The target is the BppU N-terminal domain-containing protein from Streptosporangiaceae, and the binder is a nanobody. Both are numbered sequentially along the chain shown.

Target sequence: MAQLLKLRLIEGNDDTVELAITRNGAAVPLADADIELLLKTTEYQTDDDAVLLSRDGGEITVTDADAGLAEATLDGSLITADLTWWRCDVIDAGARHTALYGDLEVTNV

Starting nanobody, the first working design: QVQLVESGGGLVQPGGSLRLSCAASGSLLSFHSVGWYRQAPGEQRESVASMKLLGGTDYADSVKGRFTISRDNAKNTVALQMNSLKPEDTAVYYCHALRVRSGVETDYWGQGTQVTVSS

Structure prediction before any mutation:
């Protein structure tokens, strides 16, 4: 079951987003999984237009595979105030499951 | 389908400068890396410069210190500033983007722009 979660970032700041991947309350093992983080201007923006980070691309690091823990490194140039939505997918054995999603609030301080 | 379109090629004298630009139809921030390759007649296509999504850059040894890659996120373009050009830089230059999804690497190529360095 995907978890609805609001994410808050500051425009232009380098940041690290910690991801805790669970399914039905249990940690999802990440040893062989790809992980995608998509930052979008709206919920309905297509993935081709999103900011796309992935484990296979080298932007997401699994920090504890048995505990379902990963982190995404975000260069500040990727974080703009027009982003309003985010989604995190787990891909394992060819199956894609959304793990986390929700409102993204980027503040211009 | 992603389309990449290069501009800025031409004829220039040795020691001159050119700036190449590449525009994309999808977001360049959906790619693991973007960059430039070149191919001279009778030679294999070679990497010239690349920029990863997180900002890391890599350059061919033959262009280090002379060429600079940059990305303009607002314009959704990647550029190559080429200074101190040499006849050996004469080639067709291609914009390249690499997307990695679920372990599948997909290469996207522009049609190329000719750069000629000659007296």
């Amino acid at each position: 079951m995907a978890q609805l979660l609001k994410l808050r970032l500051i425009e232009g700041n380098d940041d690290t987003v910690e991801l805790a991947i669970t399914r039905n309350g249990a940690a999802v093992p990440l040893a062989d999984a790809d992980i995608e983080l998509l930052l979008k201007t709206t919920e309905y923006q297509t993935d081709d237009d999103a900011v796309l980070l992935s484990r296979d691309g080298g932007e997401i690091t699994v920090t504890d595979a048995d505990a379902g823990l990963a982190e995404a490194t975000l260069d500040g140039s990727l974080i703009t105030a027009d982003l309003t939505w985010w989604r995190c997918d787990v891909i394992d054995a060819g199956a894609r499951h959304t793990a986390l999603y929700g409102d993204l609030e980027v503040t211009n301080v | 389908q992603v389309q990449l379109v290069e501009s800025g090629g031409g004829l220039v004298q040795p020691g001159g400068s050119l700036r190449l630009s590449c525009a994309a139809s999808g977001s360049l921030l959906s790619f693991h890396s973007v960059g430039w390759y070149r191919q001279a007649p009778g030679e294999q296509r070679e990497s010239v410069a690349s920029m990863k999504l997180l900002g890391g850059t890599d350059y061919a040894d033959s262009v280090k210190g002379r060429f600079t890659i940059s990305r303009d996120n607002a314009k959704n373009t990647v550029a190559l500033q080429m200074n101190s050009l040499k006849p050996e830089d004469t080639a067709v230059y291609y914009c390249h983007a690499l997307r990695v999804r679920s372990g599948v690497e997909t290469d996207y190529w522009g049609q190329g722009t000719q750069v000629t360095v000659s007296s």

Both the complexes and the binding outcomes described here were computed from models, not measured.

## Variant 1: R101L

The mutation R101L, in CDR3 of the binder, was predicted to be damaging, so the working design kept R101. The arginine had formed salt bridges with target residues E36 and D47 and packed on D47 and L52, although it also sat near two like charges, R87 and R96. L101 kept only some packing against E36. The likely reason is that leucine has no charge to offer this acidic pair.

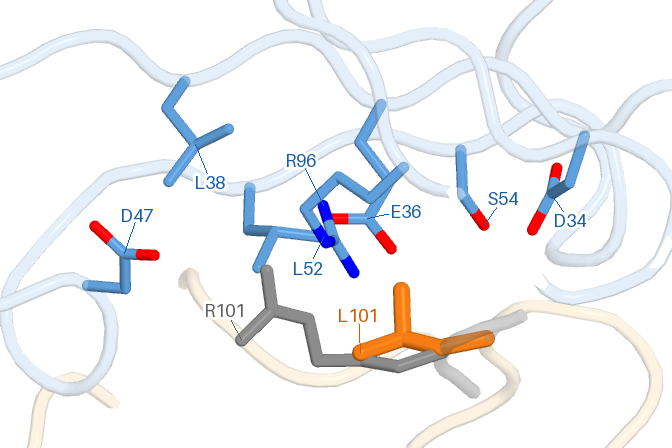
Close-up of R101L, with the old side chain in gray, the new one in orange and target residues, including E36, D47 and L52, in blue. The close-ups each come from a single predicted structure, whose polar contacts are dashed; only those that persist from model to model count as bonds in the text.

## Variant 2: R99I

R99I, also in CDR3, was expected to hurt binding badly, and R99 stayed. In the working design R99 made a salt bridge with target D48. With I99 the model settled on no reliable pose, so there were no new contacts to read. Isoleucine is uncharged and cannot replace the salt bridge, which probably accounts for at least part of the fall.

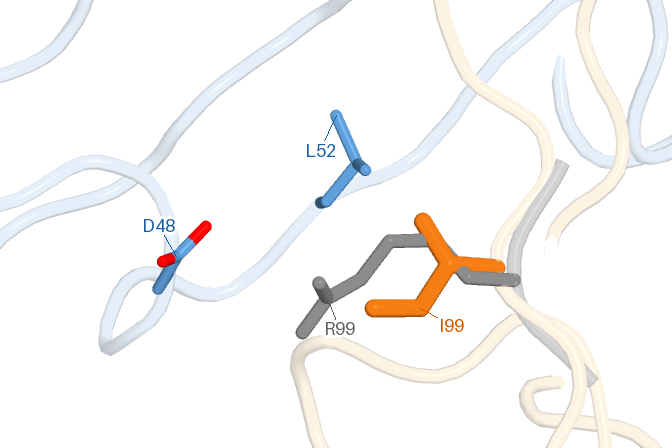
Close-up of R99I, with target residues D48 and L52.

## Variant 3: S102D

For S102D, in the same loop, predicted affinity rose, and D102 was carried forward. S102 had used its backbone to hydrogen-bond with target D34. D102 lost that bond but gained a salt bridge with R96, despite sitting near the like charge of E36. The neighboring G103 also lost its backbone hydrogen bond to D56. The new charge pair with R96 plausibly outweighed these losses.

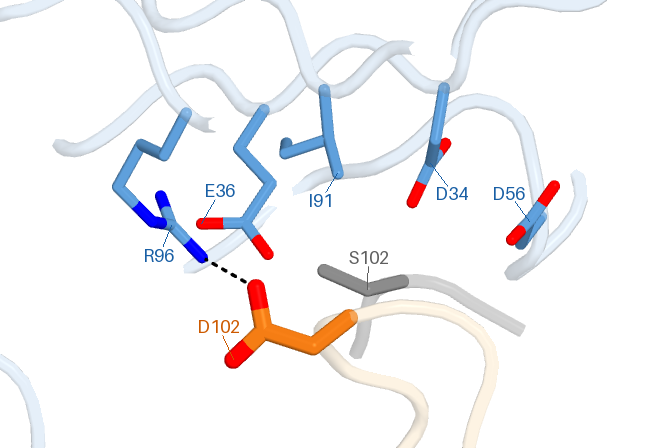
Close-up of S102D, with target residues D34, E36, D56, I91 and R96.

## Variant 4: S30H

S30H, in CDR1, ranked far lower than the working design, which kept S30. The serine side chain had hydrogen-bonded to the backbone of target D48. No trustworthy pose came out of the model for H30, so its contacts are unknown. Histidine is much larger than serine, and a lack of room is one possible explanation.

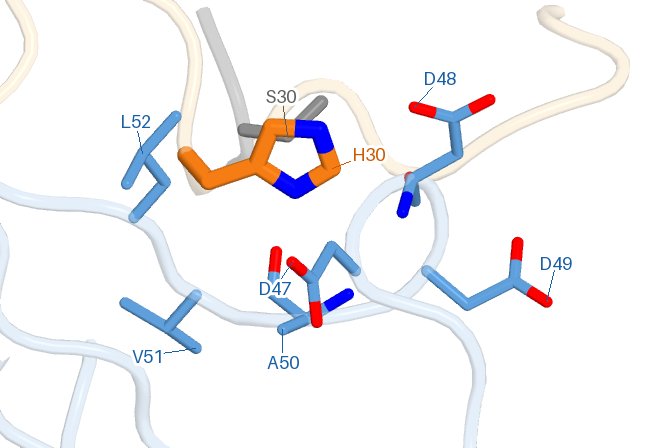
Close-up of S30H, the variant laid onto the earlier design's pose, with target residues D47 to L52.

## Variant 5: L53Y

L53Y, in CDR2, was predicted to be severely damaging, so the binder's L53 was retained. That leucine packed on target residues L53, E59 and L78. The model gave no dependable placement for Y53. Tyrosine is bulkier than leucine and carries a polar hydroxyl, and either feature may suit this greasy spot poorly.

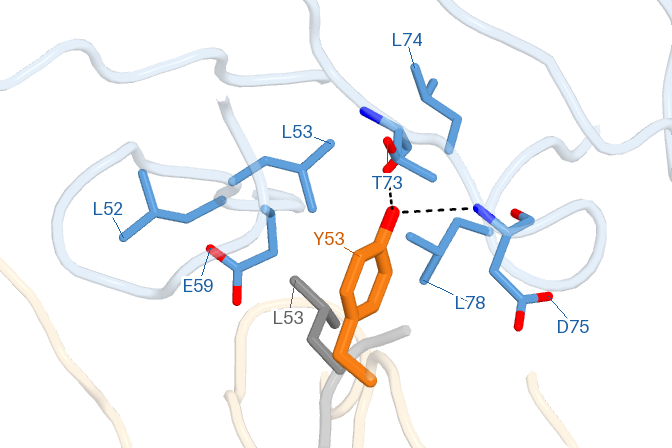
Close-up of L53Y, with target residues including L53, E59 and L78.

## Variant 6: H32R and R101Y

This variant combined H32R in CDR1 with R101Y in CDR3. Predicted binding was far weaker, and neither mutation was kept. H32 had hydrogen-bonded to the backbone of target G57 and to E59, and had packed on G57; R101 held its salt bridges with E36 and D47. The modeled pose was unreliable for both new residues. Tyrosine cannot supply the charge lost at 101, but the pair was tested together, so the blame cannot be divided.

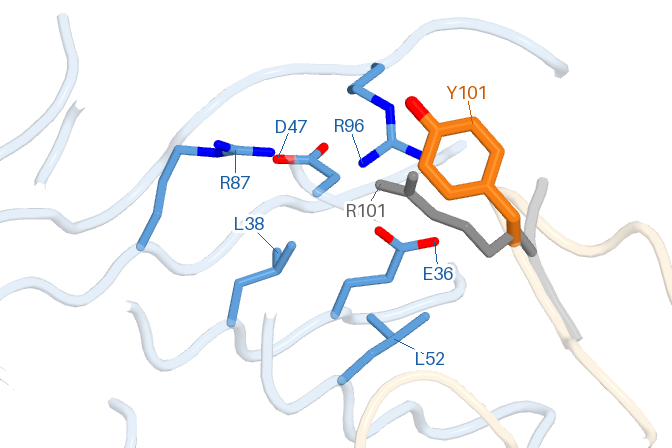
Close-up of R101Y, the variant laid onto the earlier design's pose, with target residues including E36, D47, R87 and R96.

## Variant 7: V100L

V100L, in CDR3, was predicted to be advantageous, and L100 joined the working design. V100 had only grazed target residues L52, S54 and D56. L100 touched the same residues just as lightly and also reached G57. Leucine is slightly larger than valine, which may have helped, but contacts this faint do not really explain the gain.

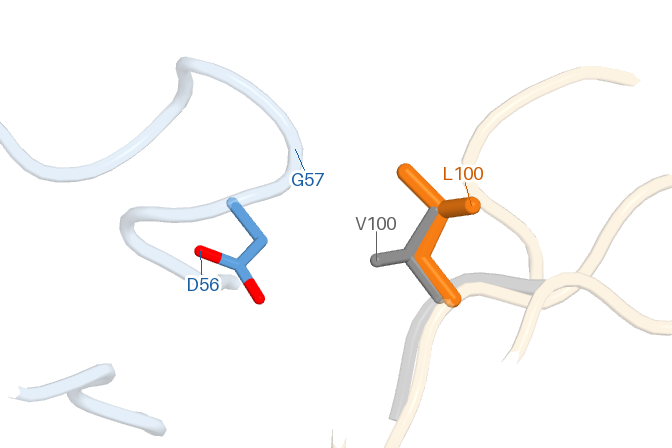
Close-up of V100L, with target residues D56 and G57.

## Variant 8: R101K and G103R

Here two CDR3 mutations, R101K and G103R, were made together. The variant ranked higher, and both were carried forward. K101 reproduced the contacts of R101, including the salt bridges with E36 and D47. At 103 the change was much greater. G103 had barely met the target, whereas the R103 side chain hydrogen-bonded to the backbone of D32, packed on D34 and I91, and formed a salt bridge with D56. D102 also gained a backbone hydrogen bond to E36. The contacts point to R103 as the main contributor, though this variant alone could not prove it.

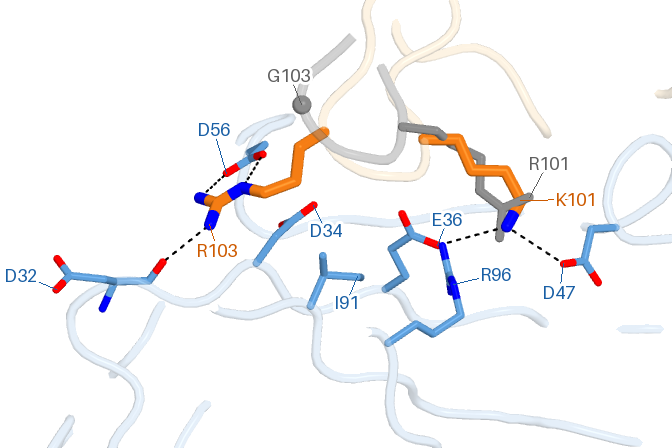
Close-up of R101K and G103R, with target residues including D32, E36, D47, D56 and R96.

## Variant 9: K101R

K101R put arginine back at 101 while leaving R103 in place. Predicted affinity was essentially unchanged, and the working design kept K101. The salt bridges with E36 and D47 and the packing on D47 and L52 were all preserved. The backbone pairing between binder S27 and target D48 disappeared, at no evident cost. Position 101 seems to need a positive charge, with lysine or arginine serving equally well. That also supports G103R as the source of most of the previous gain.

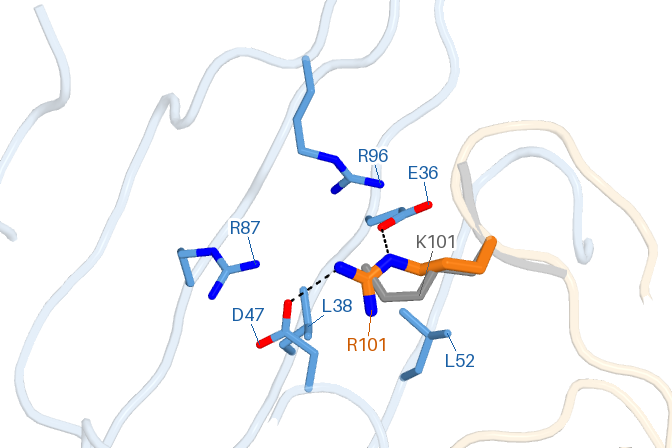
Close-up of K101R, with target residues including E36, D47, L52, R87 and R96.

## Variant 10: L53Q

L53Q returned to the CDR2 leucine and was expected to hurt binding severely, so L53 stayed. Q53 still packed on target L53 and L78, and its side chain gained a hydrogen bond to the backbone of L52. Packing on E59 was lost, as was the S27 backbone pairing with D48. The contacts explain the size of the drop only in part; a polar amide is probably a poor match for the leucines around it.

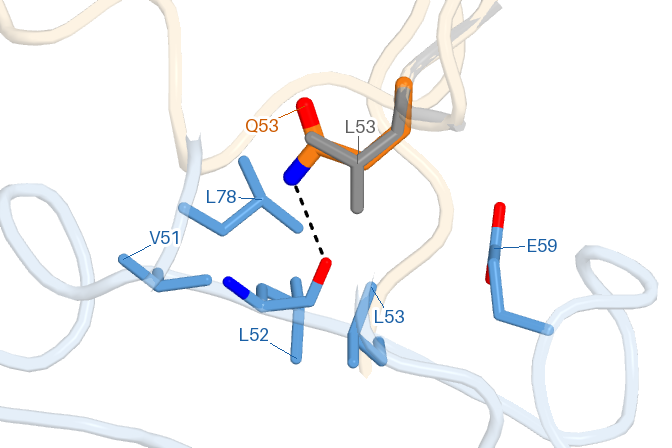
Close-up of L53Q, with target residues V51, L52, L53, E59 and L78.

## Variant 11: R99Y and R103L

R99Y and R103L, both in CDR3, were introduced together. The variant was predicted to be highly damaging, and both arginines were retained. R99 had paired with target D48, and R103 with D56. The model offered no confident position for Y99 or L103. Removing two positive charges from an acidic surface is a reasonable explanation, but the share owed to each mutation is unknown.

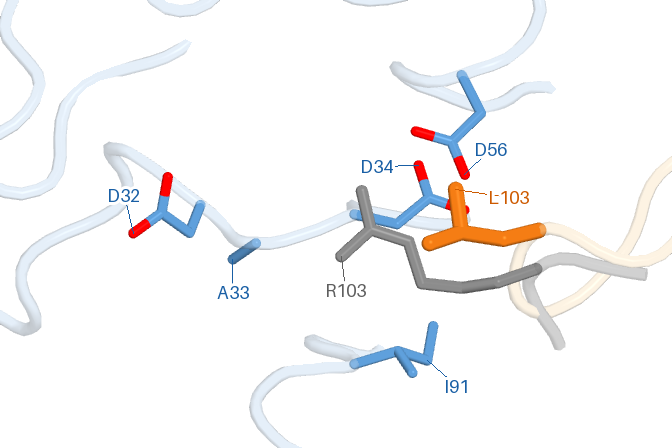
Close-up of R103L, the variant laid onto the earlier design's pose, with target residues D32, A33, D34, D56 and I91.

## Variant 12: L29R and S30L

This variant paired two CDR1 mutations, L29R and S30L. Predicted affinity fell sharply, and the working design kept L29 and S30. L29 had packed on target V51 and L78 and paired backbone to backbone with L52. R29 kept the L78 packing and hydrogen-bonded to the backbone of S77, but lost the rest. L30 packed on D49 but gave up the serine's bonds to D48 and A50. Putting a charge in a greasy spot and a greasy side chain among acids looks unfavorable on both counts, though the two effects were not separated.

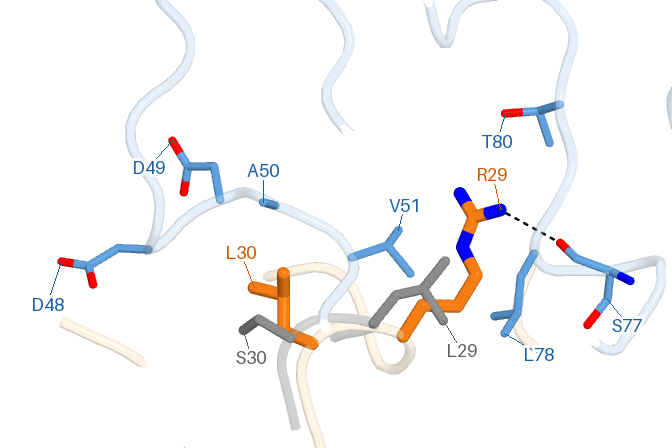
Close-up of L29R and S30L, with target residues including D48, D49, V51, S77 and L78.

## Variant 13: L53R

L53R, in CDR2, was predicted to be strongly damaging, and L53 remained. R53 looked well connected: it formed a salt bridge with target E59, hydrogen-bonded to the backbone of L52, and packed on L52 and L53. It lost the packing on L78, however, and binder N73 lost its hydrogen bond to the backbone of S77. The new salt bridge apparently did not repay the cost of placing a charge among leucines.

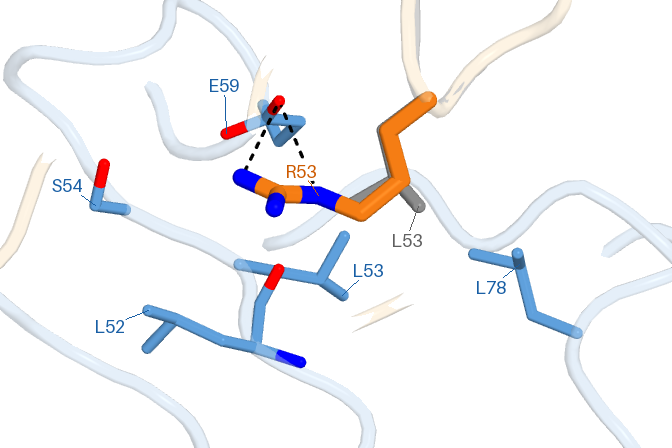
Close-up of L53R, with target residues L52, L53, S54, E59 and L78.

## Variant 14: L53S

With L53S, predicted binding was again far weaker, and the leucine was kept. S53 made a hydrogen bond to target E59 but lost all the packing on L53, E59 and L78. Serine is probably too small and too polar to fill leucine's place.

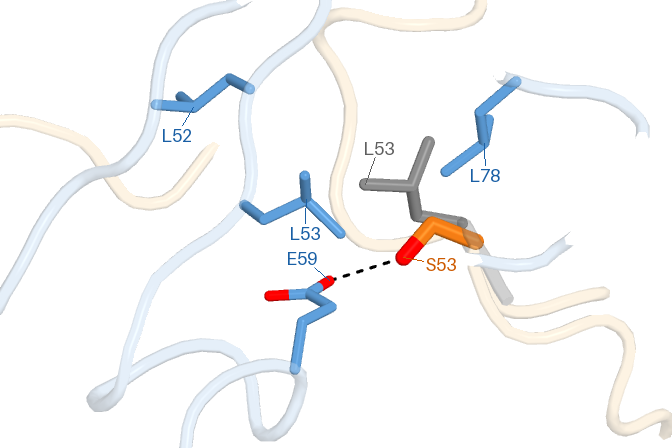
Close-up of L53S, with target residues L52, L53, E59 and L78.

## Variant 15: R103Y

R103Y, in CDR3, ranked far lower, so R103 stayed. Y103 preserved much: side-chain hydrogen bonding to the backbone of target D32, now also to that of D34, and packing on D34 and I91. What it lost was the salt bridge with D56. S30 also lost its bond to D48. The missing positive charge is the likeliest cause.

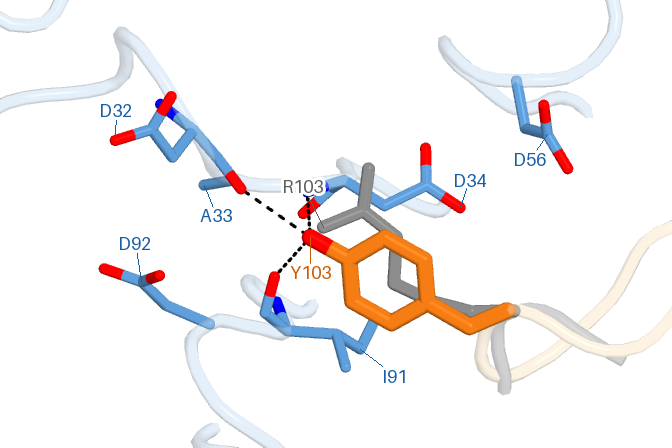
Close-up of R103Y, with target residues including D32, D34, D56 and I91.

## Variant 16: S30T

S30T, in CDR1, was predicted to be tolerated, with no real change in affinity; the working design kept S30. T30 still hydrogen-bonded to the backbone of target D48 and packed on it, while the backbone pairings of residue 30 with A50 and of S27 with D48 were lost. Threonine retains serine's hydroxyl and is only slightly larger, which fits the neutral result.

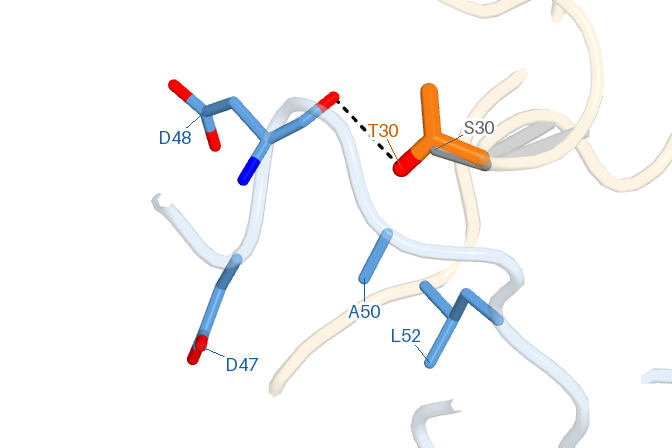
Close-up of S30T, with target residues D47, D48, A50 and L52.

## Variant 17: L100S

L100S, in CDR3, left predicted affinity about where it was, and L100 was kept. S100 packed on target D56, while R99 gained packing on L52 and R103 on A33. Against that, S30 lost its bond to D48, and H32 lost its bonds to G57 and E59. These gains and losses may roughly have balanced.

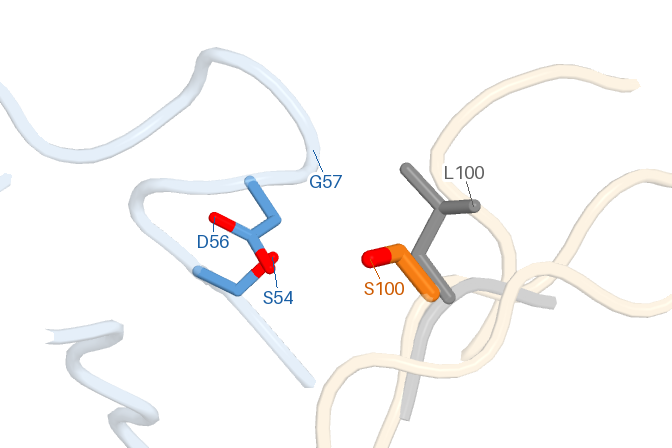
Close-up of L100S, with target residues S54, D56 and G57.

## The final design

The best design overall was the working design from variant 8, carrying V100L, R101K, S102D and G103R. It was predicted to bind far more strongly than the starting nanobody.

Final sequence: QVQLVESGGGLVQPGGSLRLSCAASGSLLSFHSVGWYRQAPGEQRESVASMKLLGGTDYADSVKGRFTISRDNAKNTVALQMNSLKPEDTAVYYCHALRLKDRVETDYWGQGTQVTVSS

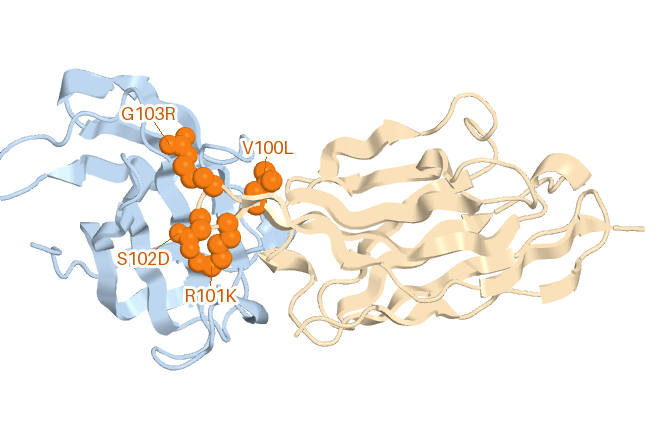
The whole final complex, with the target in pale blue, the binder in pale orange and the side chains that differ from the start as orange spheres.

## What this target wants from a binder

The predictions favor a CDR3 whose charges complement the target's. Position 99 wants arginine facing D48, and 101 wants a positive charge, lysine or arginine, facing E36 and D47. Position 103 favors arginine, near D56; tyrosine there kept much of the contact and still fared far worse. At 102, aspartate facing R96 improved on serine, the only comparison made. Position 100 is more forgiving: leucine ranked above valine, yet serine matched leucine.

CDR2 position 53 wants leucine against the target's L53 and L78. Tyrosine, glutamine, arginine and serine all failed badly in the predictions, even when they made new polar contacts. In CDR1, position 30 favors a small hydroxyl side chain, serine or threonine, and histidine should be avoided. L29 and H32 are best left alone, though each was changed only alongside another mutation, so their own importance remains uncertain.

The predictions advise against removing positive charge from CDR3, or trading the greasy contact at 53 for a hydrogen bond or salt bridge.